Substitutions in a nanobody against a Cohnella WYL domain-containing protein

The target, a WYL domain-containing protein from Cohnella: MNKIPGLDFENFIGRKVDLIYVDTRGKFSQRRVDLYAIRNGKARVFDFNKRGFRTLAIERILAIQAVKPVAVG

The starting nanobody, numbered sequentially along the chain: QVQLVETGGGLVQTGGSLRLSCKASGRTSSILVTGWFRQAPGKERDFVAKIDWSLGRTTYADSVKGRFTISRDNASNMVYLLMNNLKPEDTAVYYCAAFRILPGGDRRILDSDYWGQGTQVTVSS

Predicted complex (target, then binder):
């Protein structure tokens, strides 16, 4: 896998994020996860809806954004 | 919503060049990443190239690296794909994509959420 410039995934480690992911069958999804680690081109996440840890290929993460806290004041 | 319209496809001979254009309109300020995907008959939609909105960094599929160049004009909300040294294997419908985080956390992605209608590129031998 070539190095993927552009997305600084390290900036999101320890944060809750929304991401766009394309699986190996070409299906797209938006997922809300906690990002725990980046290692060897993989992201270790906790998926709140699936209630489990997942390993995502960072090359398949098309977009990522930190989840903003609810603005209560 | 964001609307995407692709133009610039057509028929070209092996070794030829095309430039695809994509106009983004609507709520474009929410876009995080723009890019191009392609789908050949009977195959899955494949990644071609993307460019980050904020950092301008580009990423290419290995199969097109060195031949294709993605670029963006922020003032006009245009995304371009310059395709050089085209091969028959590049024949596909090319889709412009604009990725943004939609409300509601986890969600199913509909084609209309991120994609244009596509433009056909045909490379003859």
């Amino acid at each position: 896998m070539n190095k993927i410039p552009g997305l600084d995934f390290e900036n999101f480690i320890g944060r809750k994020v929304d991401l766009i992911y394309v699986d190996t069958r070409g299906k797209f999804s938006q997922r809300r996860v906690d990002l725990y680690a980046i290692r060897n081109g993989k992201a270790r996440v906790f998926d709140f809806n699936k209630r489990g840890f997942r390993t995502l290929a960072i090359e398949r993460i098309l977009a990522i954004q930190a989840v903003k806290p609810v603005a209560v004041g | 919503q964001v609307q995407l319209v692709e133009t610039g496809g057509g028929l070209v001979q092996t070794g030829g060049s095309l430039r695809l254009s994509c106009k983004a309109s609507g709520r474009t300020s929410s876009i995080l990443v723009t890019g191009w995907f392609r789908q050949a008959p009977g195959k899955e939609r494949d990644f071609v190239a993307k460019i980050d909105w904020s950092l301008g960094r580009t990423t290419y599929a290995d199969s097109v690296k060195g031949r294709f160049t993605i670029s963006r004009d922020n003032a006009s909300n245009m995304v371009y794909l310059l395709m050089n040294n085209l091969k028959p294997e590049d024949t596909a419908v090319y889709y412009c994509a604009a990725f943004r985080i939609l409300p509601g956390g986890d969600r199913r992605i509909l084609d209309s959420d991120y994609w244009g209608q596509g433009t056909q590129v045909t490379v003859s031998s």

All structures and binding effects here are computed predictions, not measurements.

1. The nanobody's Thr59, in CDR2, makes no steady contact with the target. Does serine in its place compromise binding? No, predicted binding is about the same, and the start remains the working design. Serine makes no steady contact either, so the lost methyl group probably contributes little.

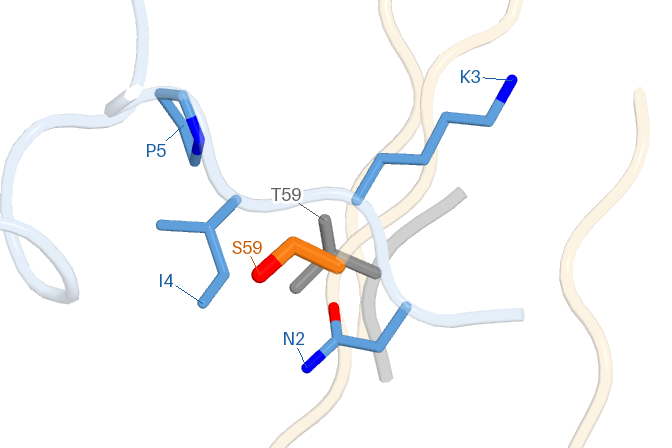
Serine in place of Thr59 near the target's Ile4 and Pro5, with the old side chain gray, the new one orange and target residues blue. Only one of the repeated predictions is pictured each time, with dashes for its possible hydrogen bonds; the text goes by what most predictions agree on, which may be fewer bonds.

2. In CDR3, Ile109 packs against the target's Phe28, Ser29 and Gln30, while Asp113 has no steady partner. Is binding preserved, improved or reduced with proline in place of Ile109 and glycine in place of Asp113? Roughly preserved, by prediction, and neither is kept. Both new residues graze the target's Phe28. The nanobody shifts, trading CDR1 packing on the target's Ala63 for framework contacts with its Ile4, Pro5 and Arg60, which may balance out.

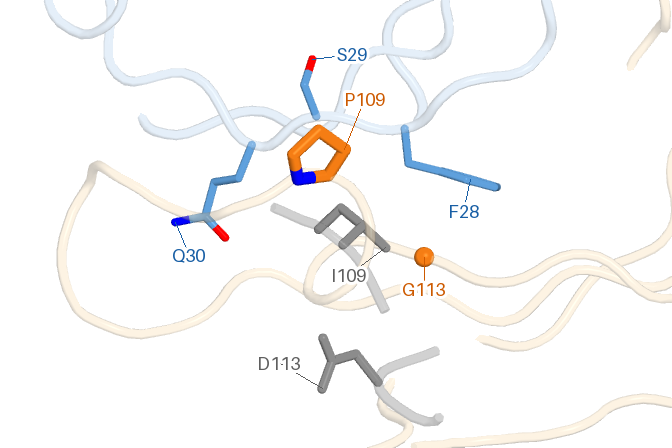
Proline at 109 and glycine at 113, with the target's Phe28, Ser29 and Gln30.

3. CDR3's Ile101 rests on the target's Asp18, Leu19, Ile20, Gln30 and Gln65. Is a mutant with phenylalanine in place of Ile101 and glycine in place of Asp113 worth pursuing? Yes, it is predicted to bind better and becomes the working design. Phe101 keeps those partners and adds the target's Ala63 and Ile64, while Gly113 brushes its Phe28. The pose shifts, and CDR1 again leaves the target's Ala63. The broad ring plausibly covers these strands better, though the substitutions share the credit.

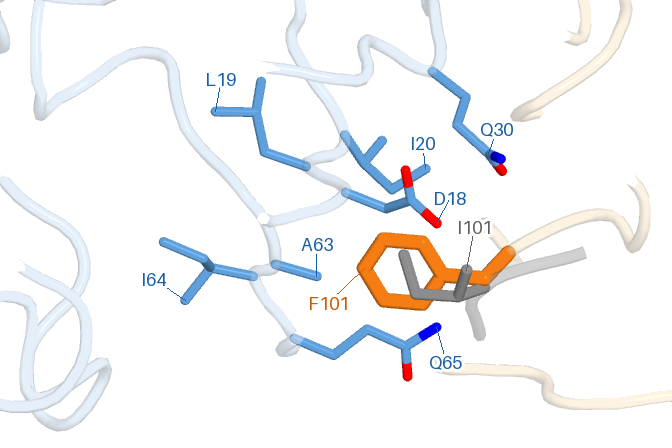
Phenylalanine in place of Ile101, with the target's Asp18 to Ile20, Gln30 and Ala63 to Gln65.

4. Ile31 in CDR1 and Arg108 in CDR3 lack steady contacts, and Gly113 just reaches the target's Phe28. Do valine in place of Ile31, leucine in place of Arg108 and tryptophan in place of Gly113 bring gain, loss or neither? A large predicted loss, so all are dropped. No reliable binding arrangement emerges. Tryptophan may crowd the target, but its effect is not isolated.

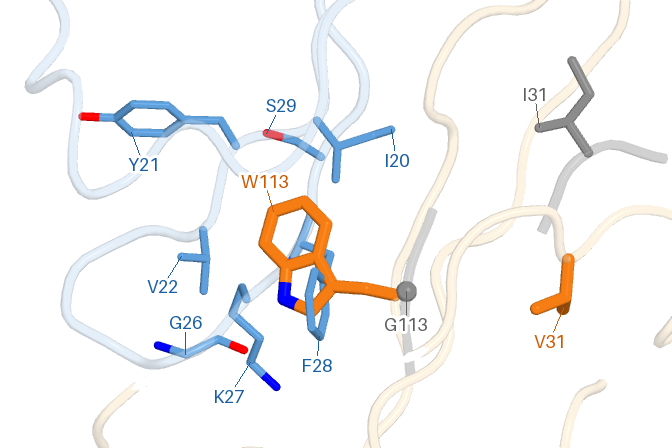
Tryptophan at 113 and valine at 31, laid onto the earlier pose, with the target's Ile20 to Val22 and Gly26 to Ser29.

5. CDR3's Ser112 touches the target's Ser29 and hydrogen-bonds to the backbone of its Gln30. Does asparagine in place of Ser112 compromise binding? No, it strengthens predicted binding and joins the working design. Asn112 retains those contacts, packs against the target's Ile20 and Gln30, and adds a hydrogen bond to the Gln30 side chain. Its amide, which both donates and accepts hydrogen bonds, seems well matched to glutamine.

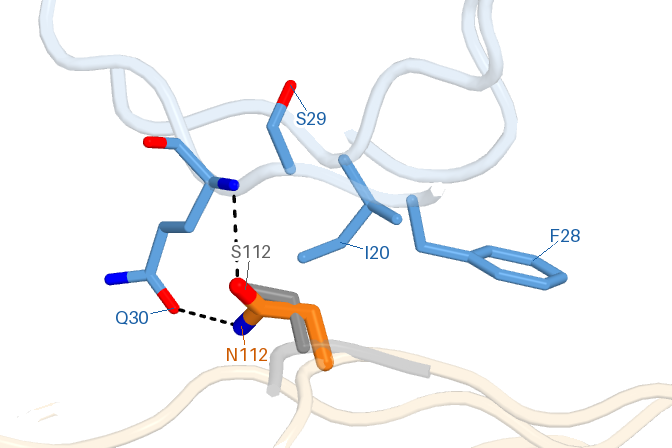
Asparagine in place of Ser112, with the target's Ile20, Ser29 and Gln30.

6. CDR3's Arg107 leans on the target's Gln30, and Gly113 grazes its Phe28. Is binding preserved, improved or reduced with lysine in place of Arg107 and tyrosine in place of Gly113? Greatly reduced, by prediction, and the working design stands. The mutant finds no dependable pose. Lysine conserves the charge, making the ring at 113 the likelier cause.

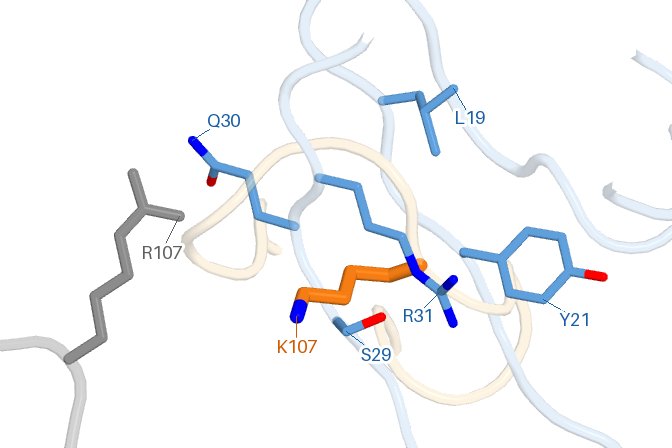
Lysine in place of Arg107, laid onto the earlier pose, with the target's Ser29, Gln30 and Arg31.

7. The backbone of CDR3's Leu102 hydrogen-bonds to the target's Gln30, as does Asn112. Are glutamine in place of Leu102 and serine in place of Asn112 worth pursuing? No, predicted binding is worse. Gln102 keeps the backbone bond. Ser112 bonds to the target's backbone at Ser29 and Gln30, but loses the packing and the side-chain bond, which probably explains the decline.

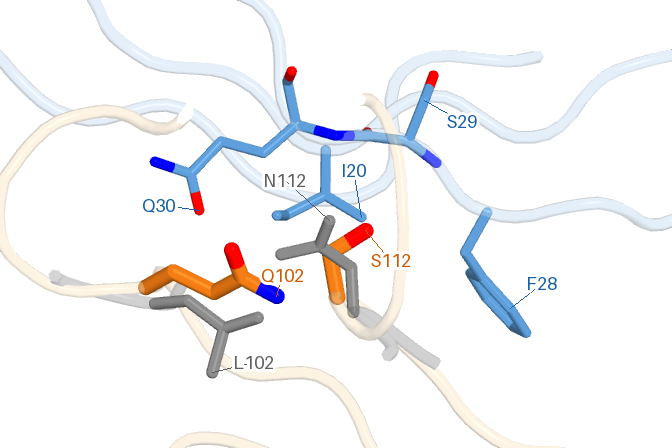
Serine at 112 and glutamine at 102, with the target's Ile20, Ser29 and Gln30.

8. Arg57 in CDR2, and Asp106 and Ile109 in CDR3, now have no steady target partners. Do serine in place of Arg57, asparagine in place of Asp106 and glycine in place of Ile109 bring gain, loss or neither? A predicted gain, and all enter the working design. None makes a steady contact, and Arg107 leaves the target's Gln30, so the contacts do not explain the improvement.

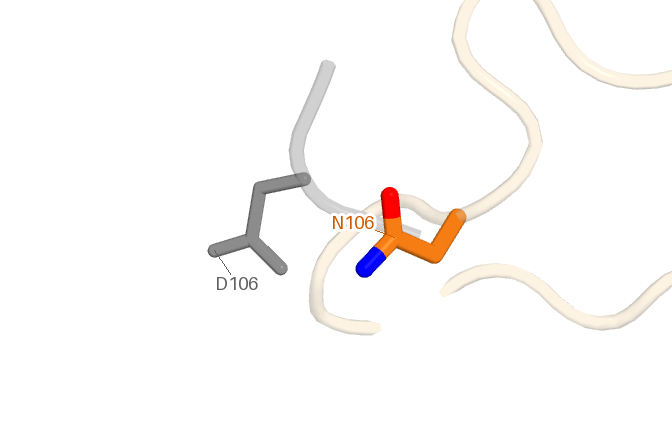
Asparagine in place of Asp106, with the old binder laid onto the new pose and no target residue close enough to draw.

9. In CDR3, Ala97 and Gly113 lightly touch the target's Phe28, and Gly105 its Gln30. Does leucine in place of all three compromise binding? Yes, predicted binding falls sharply, and the mutant is set aside. It has no trustworthy pose. The added bulk may obstruct the fit or reshape the loop, though no single position can be blamed.

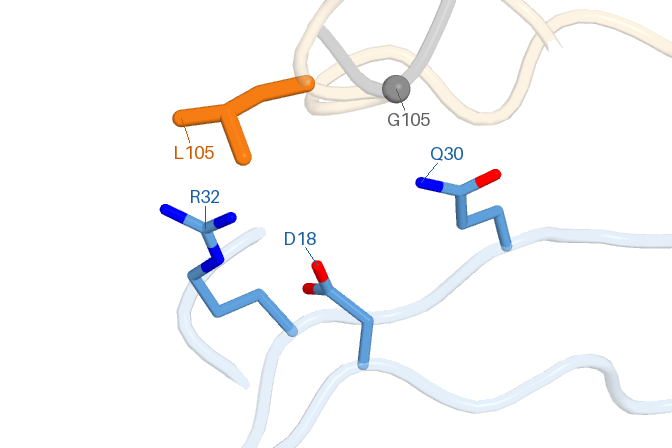
Leucine in place of Gly105, laid onto the earlier pose, with the target's Asp18, Gln30 and Arg32.

10. Thr59 now rests on the target's Pro5, and Phe101 spans the patch around its Ile20 and Ala63. Is binding preserved, improved or reduced with isoleucine in place of Thr59 and aspartate in place of Phe101? Heavily reduced, by prediction, so neither is kept. No convincing pose forms. Aspartate is the likelier problem, replacing a hydrophobic ring with a negative charge near the target's Asp18.

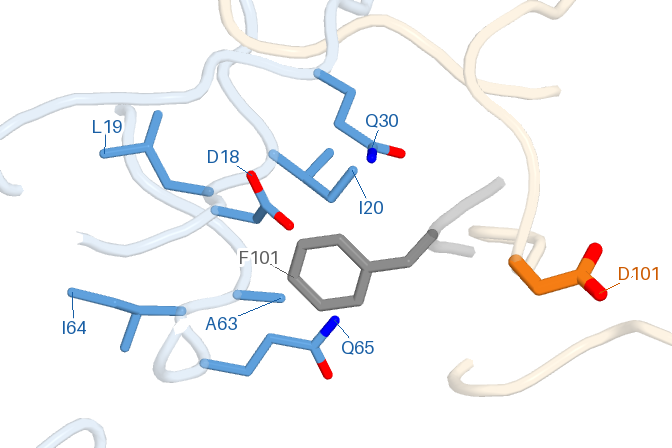
Aspartate in place of Phe101, laid onto the earlier pose, with the target's Asp18, Ile20 and Ala63.

11. With Thr59 touching the target's Pro5, is serine in its place worth pursuing now? Not for binding, which is predicted to be about the same, so threonine stays. Serine loses the contact, suggesting that it matters little.

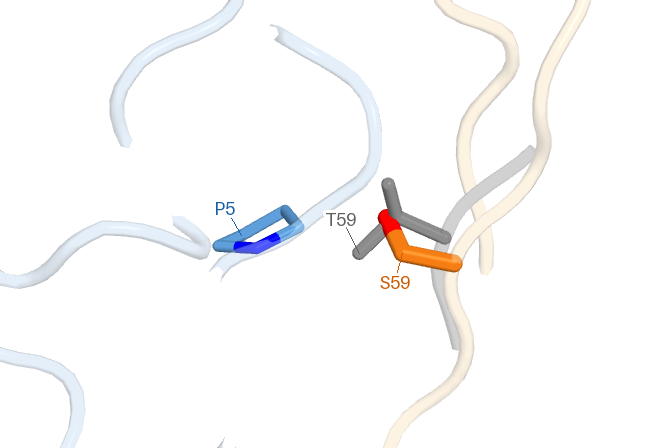
Serine in place of Thr59 near the target's Pro5, with the old binder laid onto the new pose.

12. Phe101 and Asn112 both pack against the target's Ile20 and Gln30. Do isoleucine in place of Phe101 and arginine in place of Asn112 bring gain, loss or neither? A large predicted loss, and both are discarded. The nanobody shifts, Ile101 has no steady contact, and Arg112 only skims those two residues. Leu102 also loses its hydrogen bond. Disturbing both anchors together probably loosens CDR3's hold.

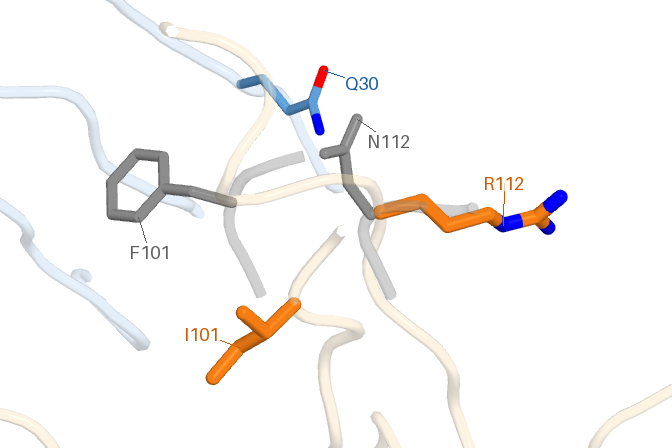
Isoleucine at 101 and arginine at 112 near the target's Gln30, with the old binder laid onto the new pose.

13. Phe101 reaches across to the target's Ala63, Ile64 and Gln65, while Gly113 brushes its Phe28. Do isoleucine in place of Phe101 and aspartate in place of Gly113, the starting residues, compromise binding? Yes, predicted binding is weaker, and the working design stands. Ile101 holds only the target's Asp18, Ile20 and Gln30. Asp113 packs against its Phe28, and Trp115 loses a hydrogen bond to its Gly26 backbone. Either substitution could be responsible.

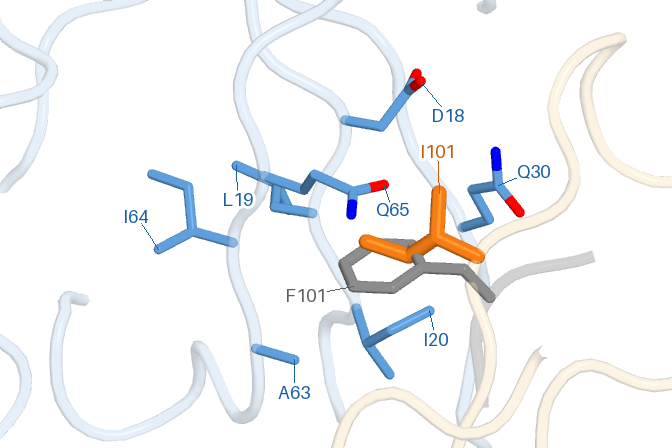
Isoleucine in place of Phe101, with the target's Asp18 to Ile20, Gln30 and Ala63 to Gln65.

14. CDR3's Arg100 grazes the target's Ile20 and Gln30, and Gly113 its Phe28. Is binding preserved, improved or reduced with histidine in place of Arg100 and glutamate in place of Gly113? Much reduced, by prediction, and neither is adopted. No reliable pose is found. Histidine may contribute, but the result again suggests little room at 113.

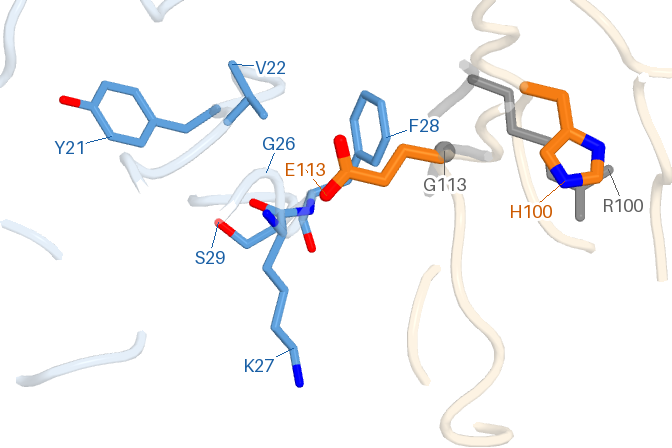
Histidine at 100 and glutamate at 113, laid onto the earlier pose, with the target's Val22, Gly26 and Phe28.

15. Gly105 lightly touches the target's Gln30, to which Asn112 hydrogen-bonds. Are leucine in place of Gly105 and proline in place of Asn112 worth pursuing? No, the mutant is predicted to bind worse. Leu105 finds no steady partner. Pro112 packs against the target's Ile20 and Phe28 to Gln30 but makes no hydrogen bonds, so packing alone seems insufficient here.

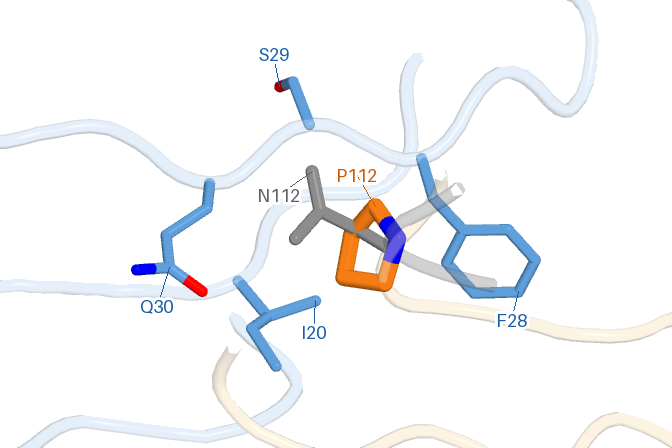
Proline in place of Asn112, with the target's Ile20 and Phe28 to Gln30.

16. Thr59 rests on the target's Pro5, and CDR3's Tyr114 skims its Phe28. Does phenylalanine in place of both bring gain, loss or neither? Neither, by prediction, and the working design is unchanged. Phe59 adds the target's Gly6, Phe114 still only skims, and Phe99 loses the target's Ile20. Extra contact near the target's N-terminus appears to offer little.

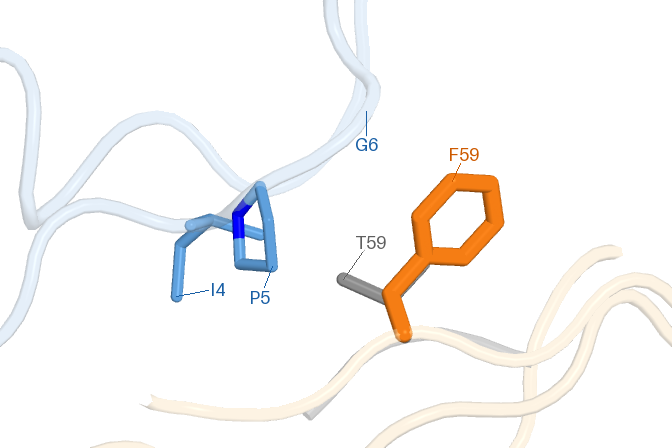
Phenylalanine in place of Thr59, with the target's Ile4, Pro5 and Gly6.

17. Ala97 just reaches the target's Phe28, while CDR3's Phe99 packs against its Ile20, Phe28, Leu62 and Ala63. Do valine in place of Ala97 and tyrosine in place of Phe99 compromise binding? No, they strengthen predicted binding, and both are kept. Val97 packs against the target's Phe28 and Leu62, while Tyr99 gives up Phe28 and keeps the rest. Together they may fill this hydrophobic patch more snugly.

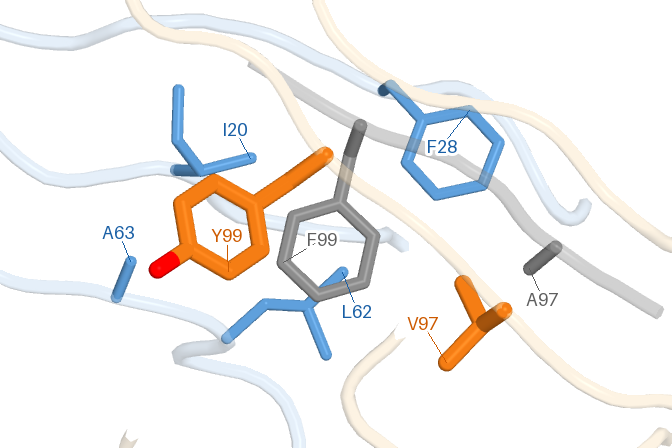
Tyrosine at 99 and valine at 97, with the target's Ile20, Phe28, Leu62 and Ala63.

This mutant is the best overall, predicted to bind far better than the start, with a moderately confident interface. It carries Ser57, Val97, Tyr99, Phe101, Asn106, Gly109, Asn112 and Gly113.

Its sequence: QVQLVETGGGLVQTGGSLRLSCKASGRTSSILVTGWFRQAPGKERDFVAKIDWSLGSTTYADSVKGRFTISRDNASNMVYLLMNNLKPEDTAVYYCVAYRFLPGGNRRGLDNGYWGQGTQVTVSS

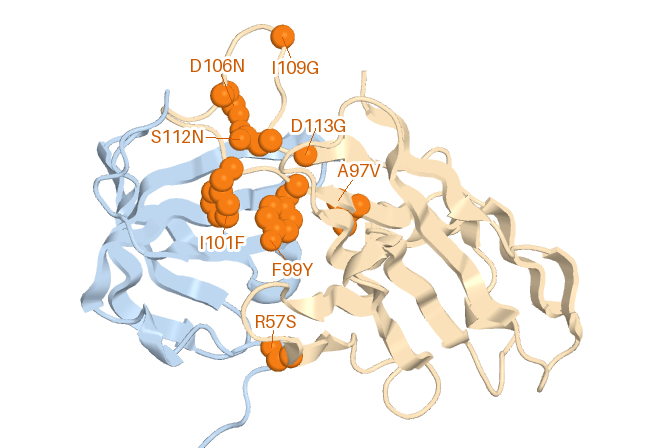
The final complex, with the target pale blue, the nanobody pale orange and side chains that differ from the start as orange spheres.

The predictions favor a binder that covers the target's strands around Ile20, Phe28, Leu62 and Ala63 with hydrophobic side chains and hydrogen-bonds to its Gln30. On the nanobody, that means phenylalanine at 101, valine at 97 paired with tyrosine at 99, and asparagine at 112, the only improvement traced to a single substitution. Leu102 bonds to the target's Gln30 through its backbone, and the framework's Phe37 and Trp115 extend the packing to the target's Val22. Position 59 seems tolerant.

The predictions disfavor a smaller or acidic residue at 101, giving up the amide at 112, and replacing glycine at 113 with a bulky or acidic side chain, although those losses all come from mutants with several substitutions.